Shaping a minibinder against an Imm41 family immunity protein

The starting design is a 92-residue minibinder that rests two helices and their neighbouring loops against an Imm41 family immunity protein from Moraxellaceae.

Target sequence: MVDIEYNECNEIFFGIDSFNYFLEEENLWNVEKYWKLEYFLIKLCANLEDEQVLHRELVANLYYLSFSINNLINSHKDTSDFYEIKNFNEDEADYCRDRLNYIMRILWGRIPFNSHDYMITSNPLIQKELNLSK

Starting design: GVTWLDDNTLYLRKELTESLPYTLDKLFKAVGAKPSSEEFAKAYAVYDAADDAAEELGIDDYDVYLTRDDDGDYTLTADVDGEDFSVELDLN

Here is the predicted structure of the unmutated complex.
């Protein structure tokens, strides 16, 4: 069944080692932690593929996760805002944002999960997984 | 970014801080290709090896070429201080 518990999700999304914690509290774009967050979201998509009902708390956390990332990127790009993200490559961040938006569409059931999808298999941790299973 | 050196050769300089999926996405978009997961994995393995070689040498970046021949076949090459890592890709 689901191997992901709600307190595990909260730690992965917002814990002190998470991508969002470094972005929100350290103003730092950590590329490696982004790919780890995305990897977890991909696994969540697979686990929820046939679910018709989601827990409200999970939905709230996923909403805030997406909202926070987009809001902080937009704040950095806004020249009238003094917020600045360290280690920020704007074009790579936009690439990651596009990927995140695509994966969230799968998560909400707007498009079906496909484990052979280029957007899924190109994640570095998925690549490691595929290579180890060979 | 990505630069056409001639009609058949794309070039970019890959910095070690740049993630591999982003680097590969730039190259494939420039030629209008969407590789299969198998072809992507071949390209990824070349760059993973090239990144490791660059780290071992203590250099921050290396040169990347995507070359197509007269038959429409592609070769992806990473040149790390004179050492080449390459693979043929089917992007058609």
């Amino acid at each position: 069944m689901v191997d992901i518990e709600y307190n595990e999700c909260n730690e992965i999304f917002f814990g002190i080692d998470s991508f969002n914690y470094f972005l929100e509290e350290e103003n730092l774009w950590n590329v490696e932690k982004y790919w780890k967050l995305e990897y977890f979201l991909i696994k969540l998509c697979a686990n929820l593929e046939d679910e018709q009902v989601l827990h409200r708390e999970l939905v709230a956390n996923l909403y805030y996760l997406s909202f926070s990332i987009n809001n902080l990127i937009n704040s950095h790009k806004d020249t009238s805002d003094f917020y600045e993200i360290k280690n920020f490559n704007e074009d790579e961040a936009d690439y990651c944002r596009d990927r995140l938006n695509y994966i969230m569409r799968i998560l909400w059931g707007r498009i079906p999960f496909n484990s052979h999808d280029y957007m899924i298999t190109s994640n570095p941790l998925i690549q490691k997984e595929l290579n180890l299973s060979k | 970014g990505v630069t056409w050196l001639d009609d058949n050769t794309l070039y970019l300089r890959k910095e070690l801080t740049e993630s591999l999926p982003y680097t590969l996405d730039k190259l494939f978009k420039a030629v209008g290709a969407k590789p299969s997961s198998e072809e992507f994995a071949k390209a990824y393995a070349v760059y993973d090896a090239a990144d490791d070689a660059a780290e071992e040498l203590g250099i921050d970046d290396y040169d990347v070429y995507l070359t197509r021949d007269d038959d429409g076949d592609y070769t992806l090459t990473a040149d790390v201080d004179g050492e080449d890592f390459s693979v043929e890709l089917d992007l058609n």

On one side of the interface, the binder's S19, P21, Y22 and D25 meet a patch formed by the target's W35, D91, E92 and Y95. On the other, the binder's P35, S37, F40 and Y44 lie along the target from Y118 to Q127. All structures and binding effects described here are computed predictions, not measurements.

Each step edits the parent, meaning the best design so far. Edits are carried forward only when predicted binding improves.

1. Problem: Would S19→L and Y22→I together tighten or loosen the grip on the target? Solution: Loosen it greatly, the prediction says. In the parent, loop residue S19 hydrogen-bonds to target E92, and Y22 in the first helix lies against target D91, E92 and Y95. The variant has no reliable bound position. Losing the serine hydroxyl or the aromatic ring could be responsible, but this step cannot separate them.

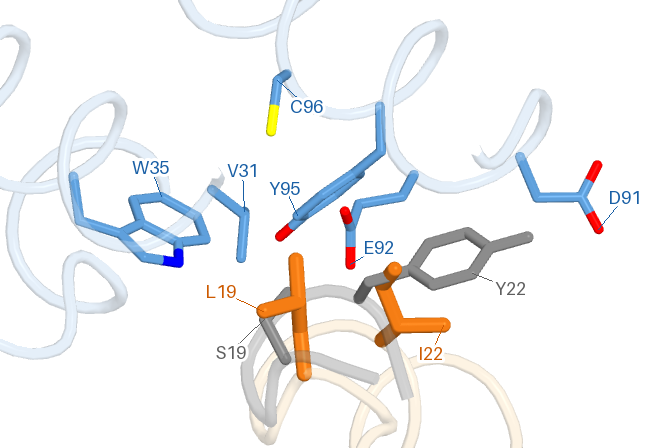
S19→L and Y22→I near target V31, W35, D91, E92, Y95 and C96, with old side chains gray, new ones orange and target residues blue. Throughout, dashed lines are the polar contacts of just the one model drawn; the text follows the consensus of the predictions, so the two can differ.

2. Problem: Does the Y44→M variant bind less well than the parent? Solution: Yes, it is predicted to bind less well. From the binder's second helix, Y44 covers target P124 and Q127, whereas methionine only grazes P124. Binder P21 also stops packing against target Y95. A flexible chain seems a poor substitute for a broad ring here.

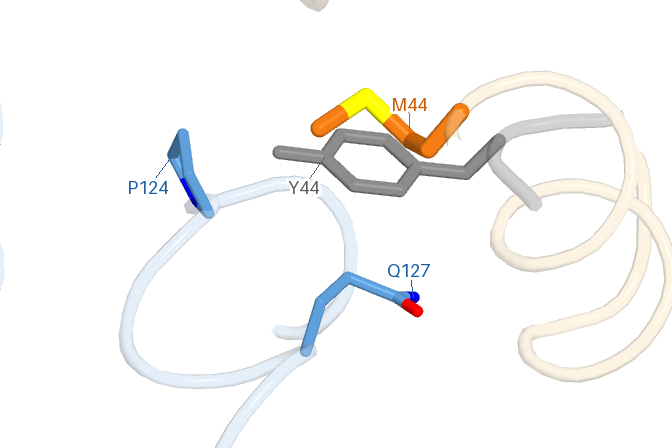
Y44→M beside target P124 and Q127.

3. Problem: Is E18→S good or bad for binding? Solution: Neither, as modelled, so the parent stays. Both side chains merely brush target E92 from this binder loop, which probably explains the indifference. Binder S19 gains a hydrogen bond to target W35 without evident benefit.

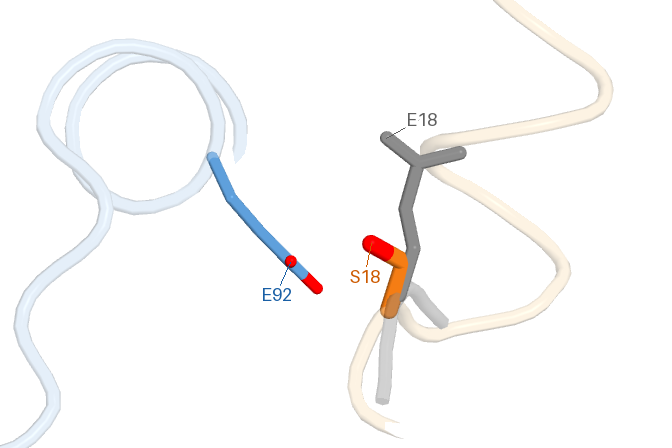
E18→S beside target E92.

4. Problem: Does A41→S tend to improve or spoil binding? Solution: It improves predicted binding and is kept. Alanine in the binder's second helix hardly reaches target Q127, but serine hydrogen-bonds to it. Binder S37 also gains hydrogen bonds to target T121 and the backbone of target H116. A small hydroxyl appears to give the glutamine a partner without crowding it.

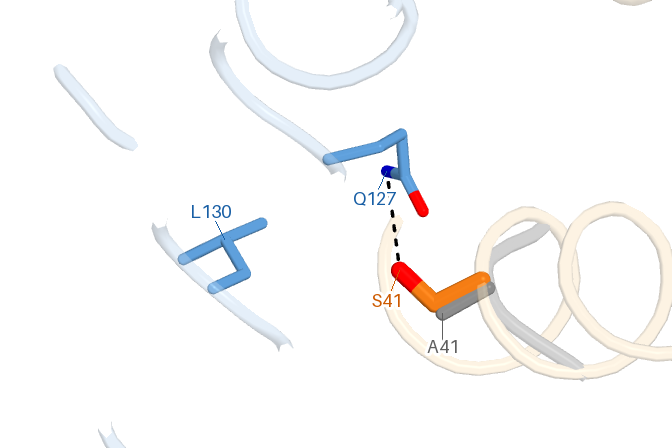
A41→S with target Q127 and L130.

5. Problem: Does S37→V hurt or help binding? Solution: It is predicted to help, and joins the parent. This second-helix position trades its hydrogen bonds to target H116 and T121 for packing against the same residues. Hydrogen bonds must compete with water, so covering this surface with a compact nonpolar group may be worth more.

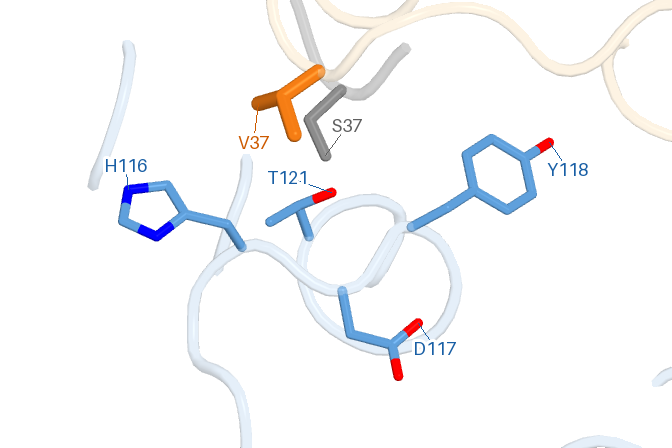
S37→V with target H116, D117, Y118 and T121.

6. Problem: Would K34→T with F40→Y tighten or loosen the grip? Solution: Tighten it, by prediction, and both edits carry forward. In the binder's loop, K34 has no lasting target contact, while threonine settles against target Y118. In the second helix, Y40 keeps phenylalanine's packing against target Y118, S122 and Q127. The new loop contact is a plausible explanation, but neither edit is tested alone.

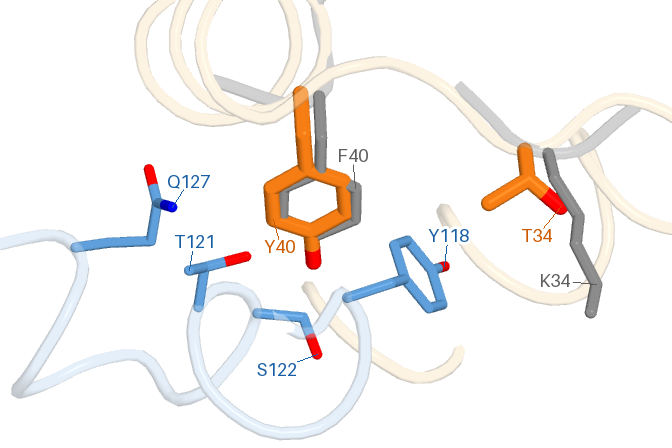
F40→Y and K34→T with target Y118, T121, S122 and Q127.

7. Problem: With Y22→I alone, does the design bind less well than the parent? Solution: Yes, its computed binding is weaker. Isoleucine still touches target D91, E92 and Y95, and binder K26 gains a salt bridge to D91. However, binder P21 loses both its packing and its backbone hydrogen bond with target Y95. The tyrosine ring may help seat its neighbour in a way a branched side chain cannot.

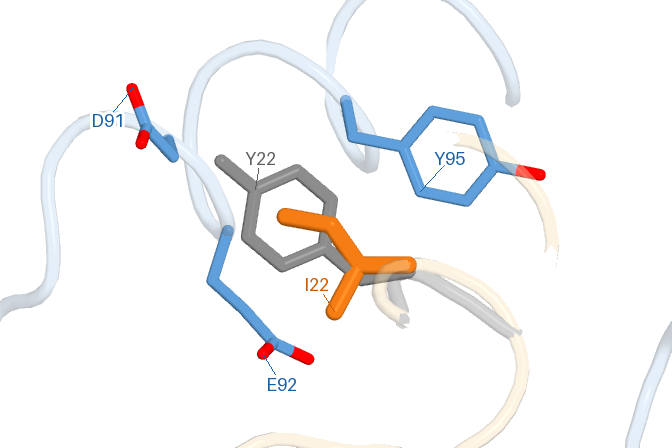
Y22→I with target D91, E92 and Y95.

8. Problem: Good or bad for binding: P21→W? Solution: Very bad, according to the prediction. Proline in the binder's first helix nestles among target W35, Y95 and P124. With tryptophan, no dependable complex emerges. The large ring probably overfills a space suited to proline, and the backbone also loses proline's rigidity.

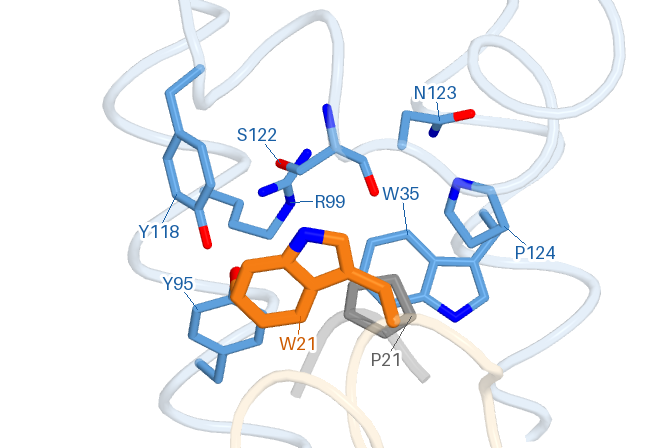
P21→W among target W35, Y95, R99, Y118 and P124.

9. Problem: Is S41→Y likely to improve or spoil binding? Solution: It is expected to spoil it badly. Binder position 41 gives up its hydrogen bond to target Q127 and leans on target N131 instead. Binder P21, V37 and Y44 lose their packing against target Y95, H116 and Q127, respectively. Since alanine and serine both fit, tyrosine's bulk may be wedging the surfaces apart.

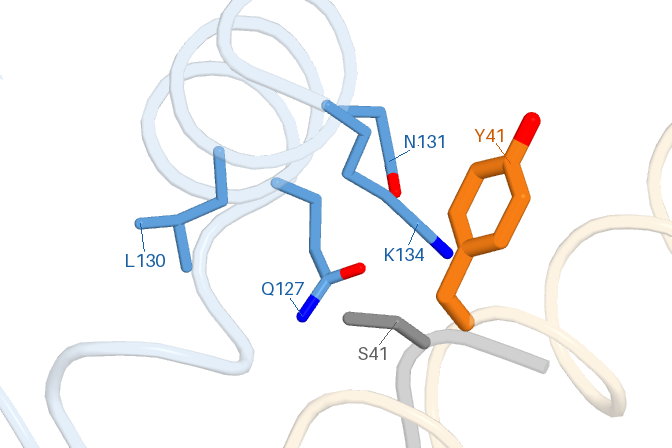
S41→Y with target Q127, L130, N131 and K134.

10. Problem: Do S19→D and P35→V together hurt or help? Solution: They hurt predicted binding severely. Aspartate keeps hydrogen bonds at binder position 19 but puts a negative charge near target E92, which binder E18 now also approaches. In the other loop, valine scarcely reaches target Y118, where proline packs, and binder T34 loses that contact. Repulsion and lost packing could both contribute.

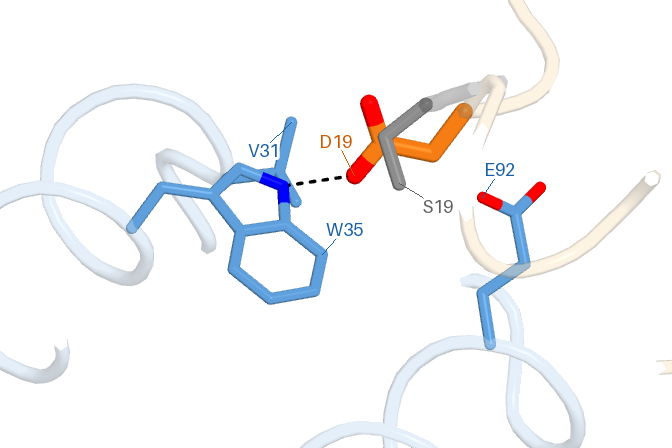
S19→D with target V31, W35 and E92.

11. Problem: Would Y22→G tighten or loosen the binder's hold? Solution: Loosen it sharply, as modelled. Glycine removes the side chain that spans target D91, E92 and Y95, and the binder cannot be placed with confidence. Glycine's flexibility may also unsettle the first helix.

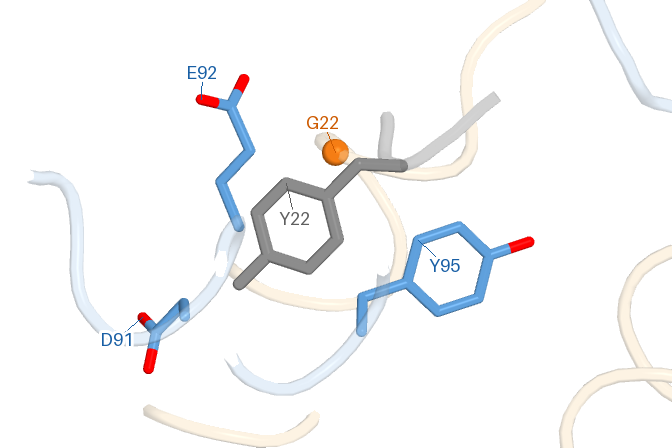
Y22→G with target D91, E92 and Y95.

12. Problem: Does the S19→W variant bind less well than the parent? Solution: Yes, far less well in the prediction. Tryptophan reaches more of the target, adding W29, V31 and C96. Yet it loses the hydrogen bond to target W35 and the one from its own backbone to target E92, while binder E18 comes near E92's like charge. The loop's close polar fit seems to matter more than added surface.

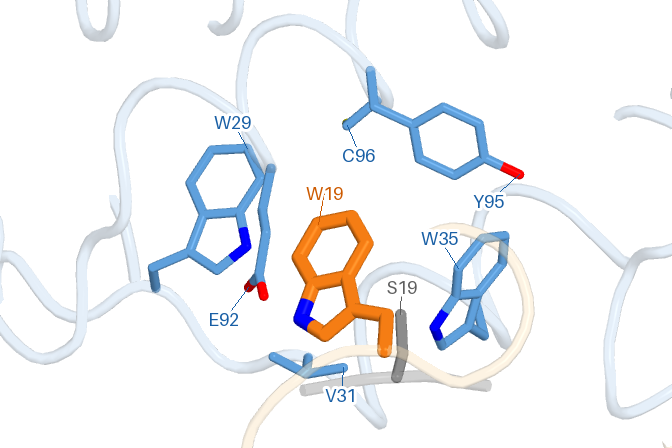
S19→W among target W29, V31, W35, E92, Y95 and C96.

13. Problem: Is F28→Q good or bad for binding? Solution: Bad, with a large predicted loss. Phenylalanine in the binder's first helix only skims target Y118, whereas glutamine packs against it and hydrogen-bonds to it. The contacts do not explain this result. One possibility is that F28 supports the binder's own hydrophobic core.

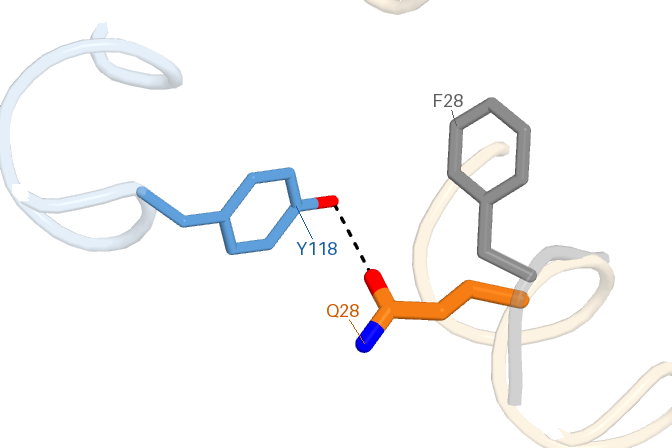
F28→Q beside target Y118.

14. Problem: Does pairing S19→E with V37→Y tend to improve or spoil binding? Solution: It spoils computed binding by a wide margin. The parent's S19 hydrogen-bonds to target E92 and its V37 rests on target H116 and T121, but the variant finds no convincing arrangement. Glutamate may repel E92, or tyrosine may be too large for valine's place.

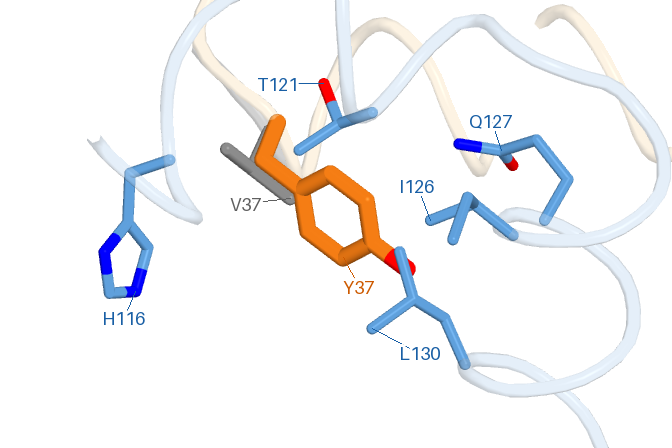
V37→Y, with the variant laid onto the parent's pose, near target H116, T121, I126, Q127 and L130.

15. Problem: Does P35→L hurt or help? Solution: It hurts predicted binding. Binder P35 sits against target Y118, but leucine makes no consistent target contact, and binder T34 slips off Y118 too. As the valine in step 10 also suggests, proline may shape this loop so that both residues meet the ring.

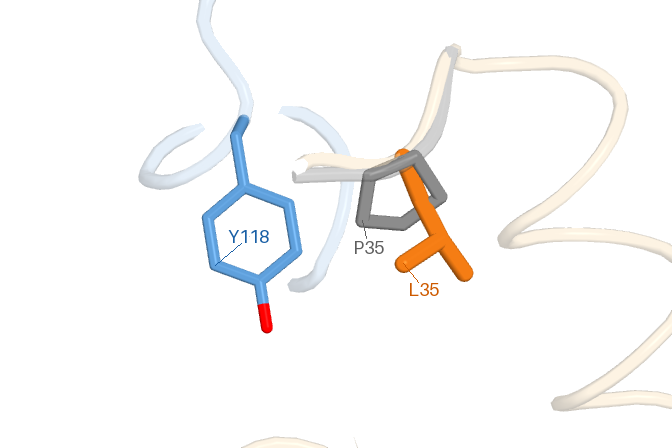
P35→L beside target Y118.

16. Problem: Would Y40→H tighten or loosen the grip? Solution: It is predicted to loosen it a great deal. Histidine retains the packing against target Y118, S122 and Q127 and adds a hydrogen bond to Q127, so contacts alone cannot account for the loss. Perhaps this site prefers the larger, more hydrophobic ring of tyrosine or phenylalanine.

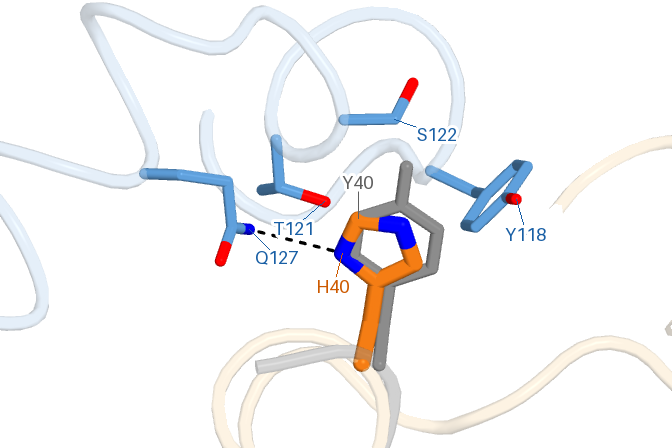
Y40→H with target Y118, T121, S122 and Q127.

17. Problem: Does Y22→N leave the design binding less well than the parent? Solution: Yes, much less well, as computed. The parent's ring covers target D91, E92 and Y95, while the asparagine variant yields no trustworthy placement. Alongside isoleucine and glycine, this suggests a need for broad aromatic surface that a short polar group cannot meet.

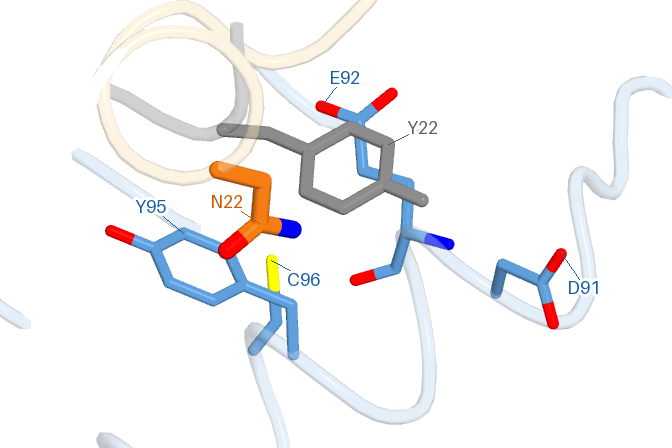
Y22→N, with the variant laid onto the parent's pose, near target D91, E92, Y95 and C96.

18. Problem: Good or bad for binding: E18→Y with Y40→S? Solution: Very bad, by prediction. Binder Y18 gains packing and a hydrogen bond with target N89, but S40 hardly meets target Y118 and Q127. Binder S41 and Y44 pick up new contacts, while binder S19 loses its hydrogen bond to target W35. Step 16 makes the missing ring at position 40 a suspect, though either edit could contribute.

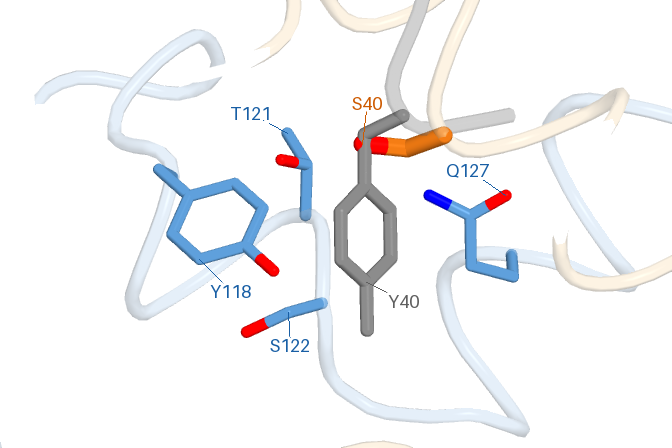
Y40→S with target Y118, T121, S122 and Q127.

The best design overall is the one from step 6. It carries K34→T, S37→V, F40→Y and A41→S, has a confidently modelled interface, and is predicted to bind far better than the starting design.

Final design: GVTWLDDNTLYLRKELTESLPYTLDKLFKAVGATPSVEEYSKAYAVYDAADDAAEELGIDDYDVYLTRDDDGDYTLTADVDGEDFSVELDLN

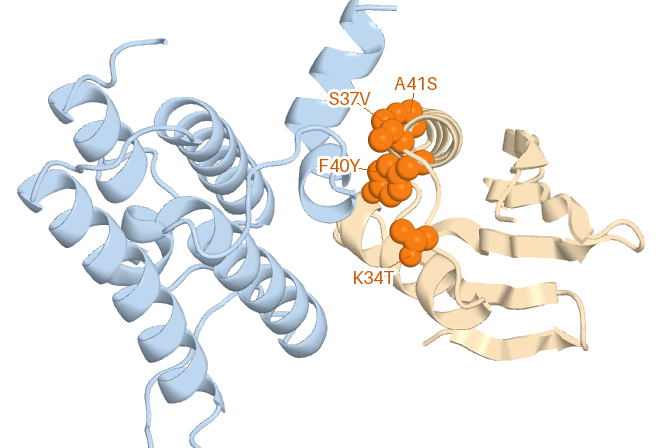
The whole final complex, with the target pale blue, the binder pale orange and side chains that differ from the start as orange spheres.

So what does this target want? Around its W35, D91, E92 and Y95, the predictions favor a binder with a small, neutral hydrogen-bonding serine at 19, a compact proline at 21 and an aromatic tyrosine at 22. Along the target from H116 to Q127, they favor proline at binder position 35, a small nonpolar valine at 37, broad rings at 40 and 44, and a serine at 41 to partner target Q127. Threonine at 34 and tyrosine at 40 are favored as a pair, and binder F28 is worth keeping despite its slight target contact.

The predictions argue against bulky rings at binder positions 19, 21 and 41, against replacing either interface proline, and against shrinking the aromatic side chains. Negative charge near target E92 also looks risky, although acids at binder position 19 appear only alongside other edits. Extra contacts do not guarantee better predicted binding: the favored side chains suit their own sites while leaving their neighbours seated.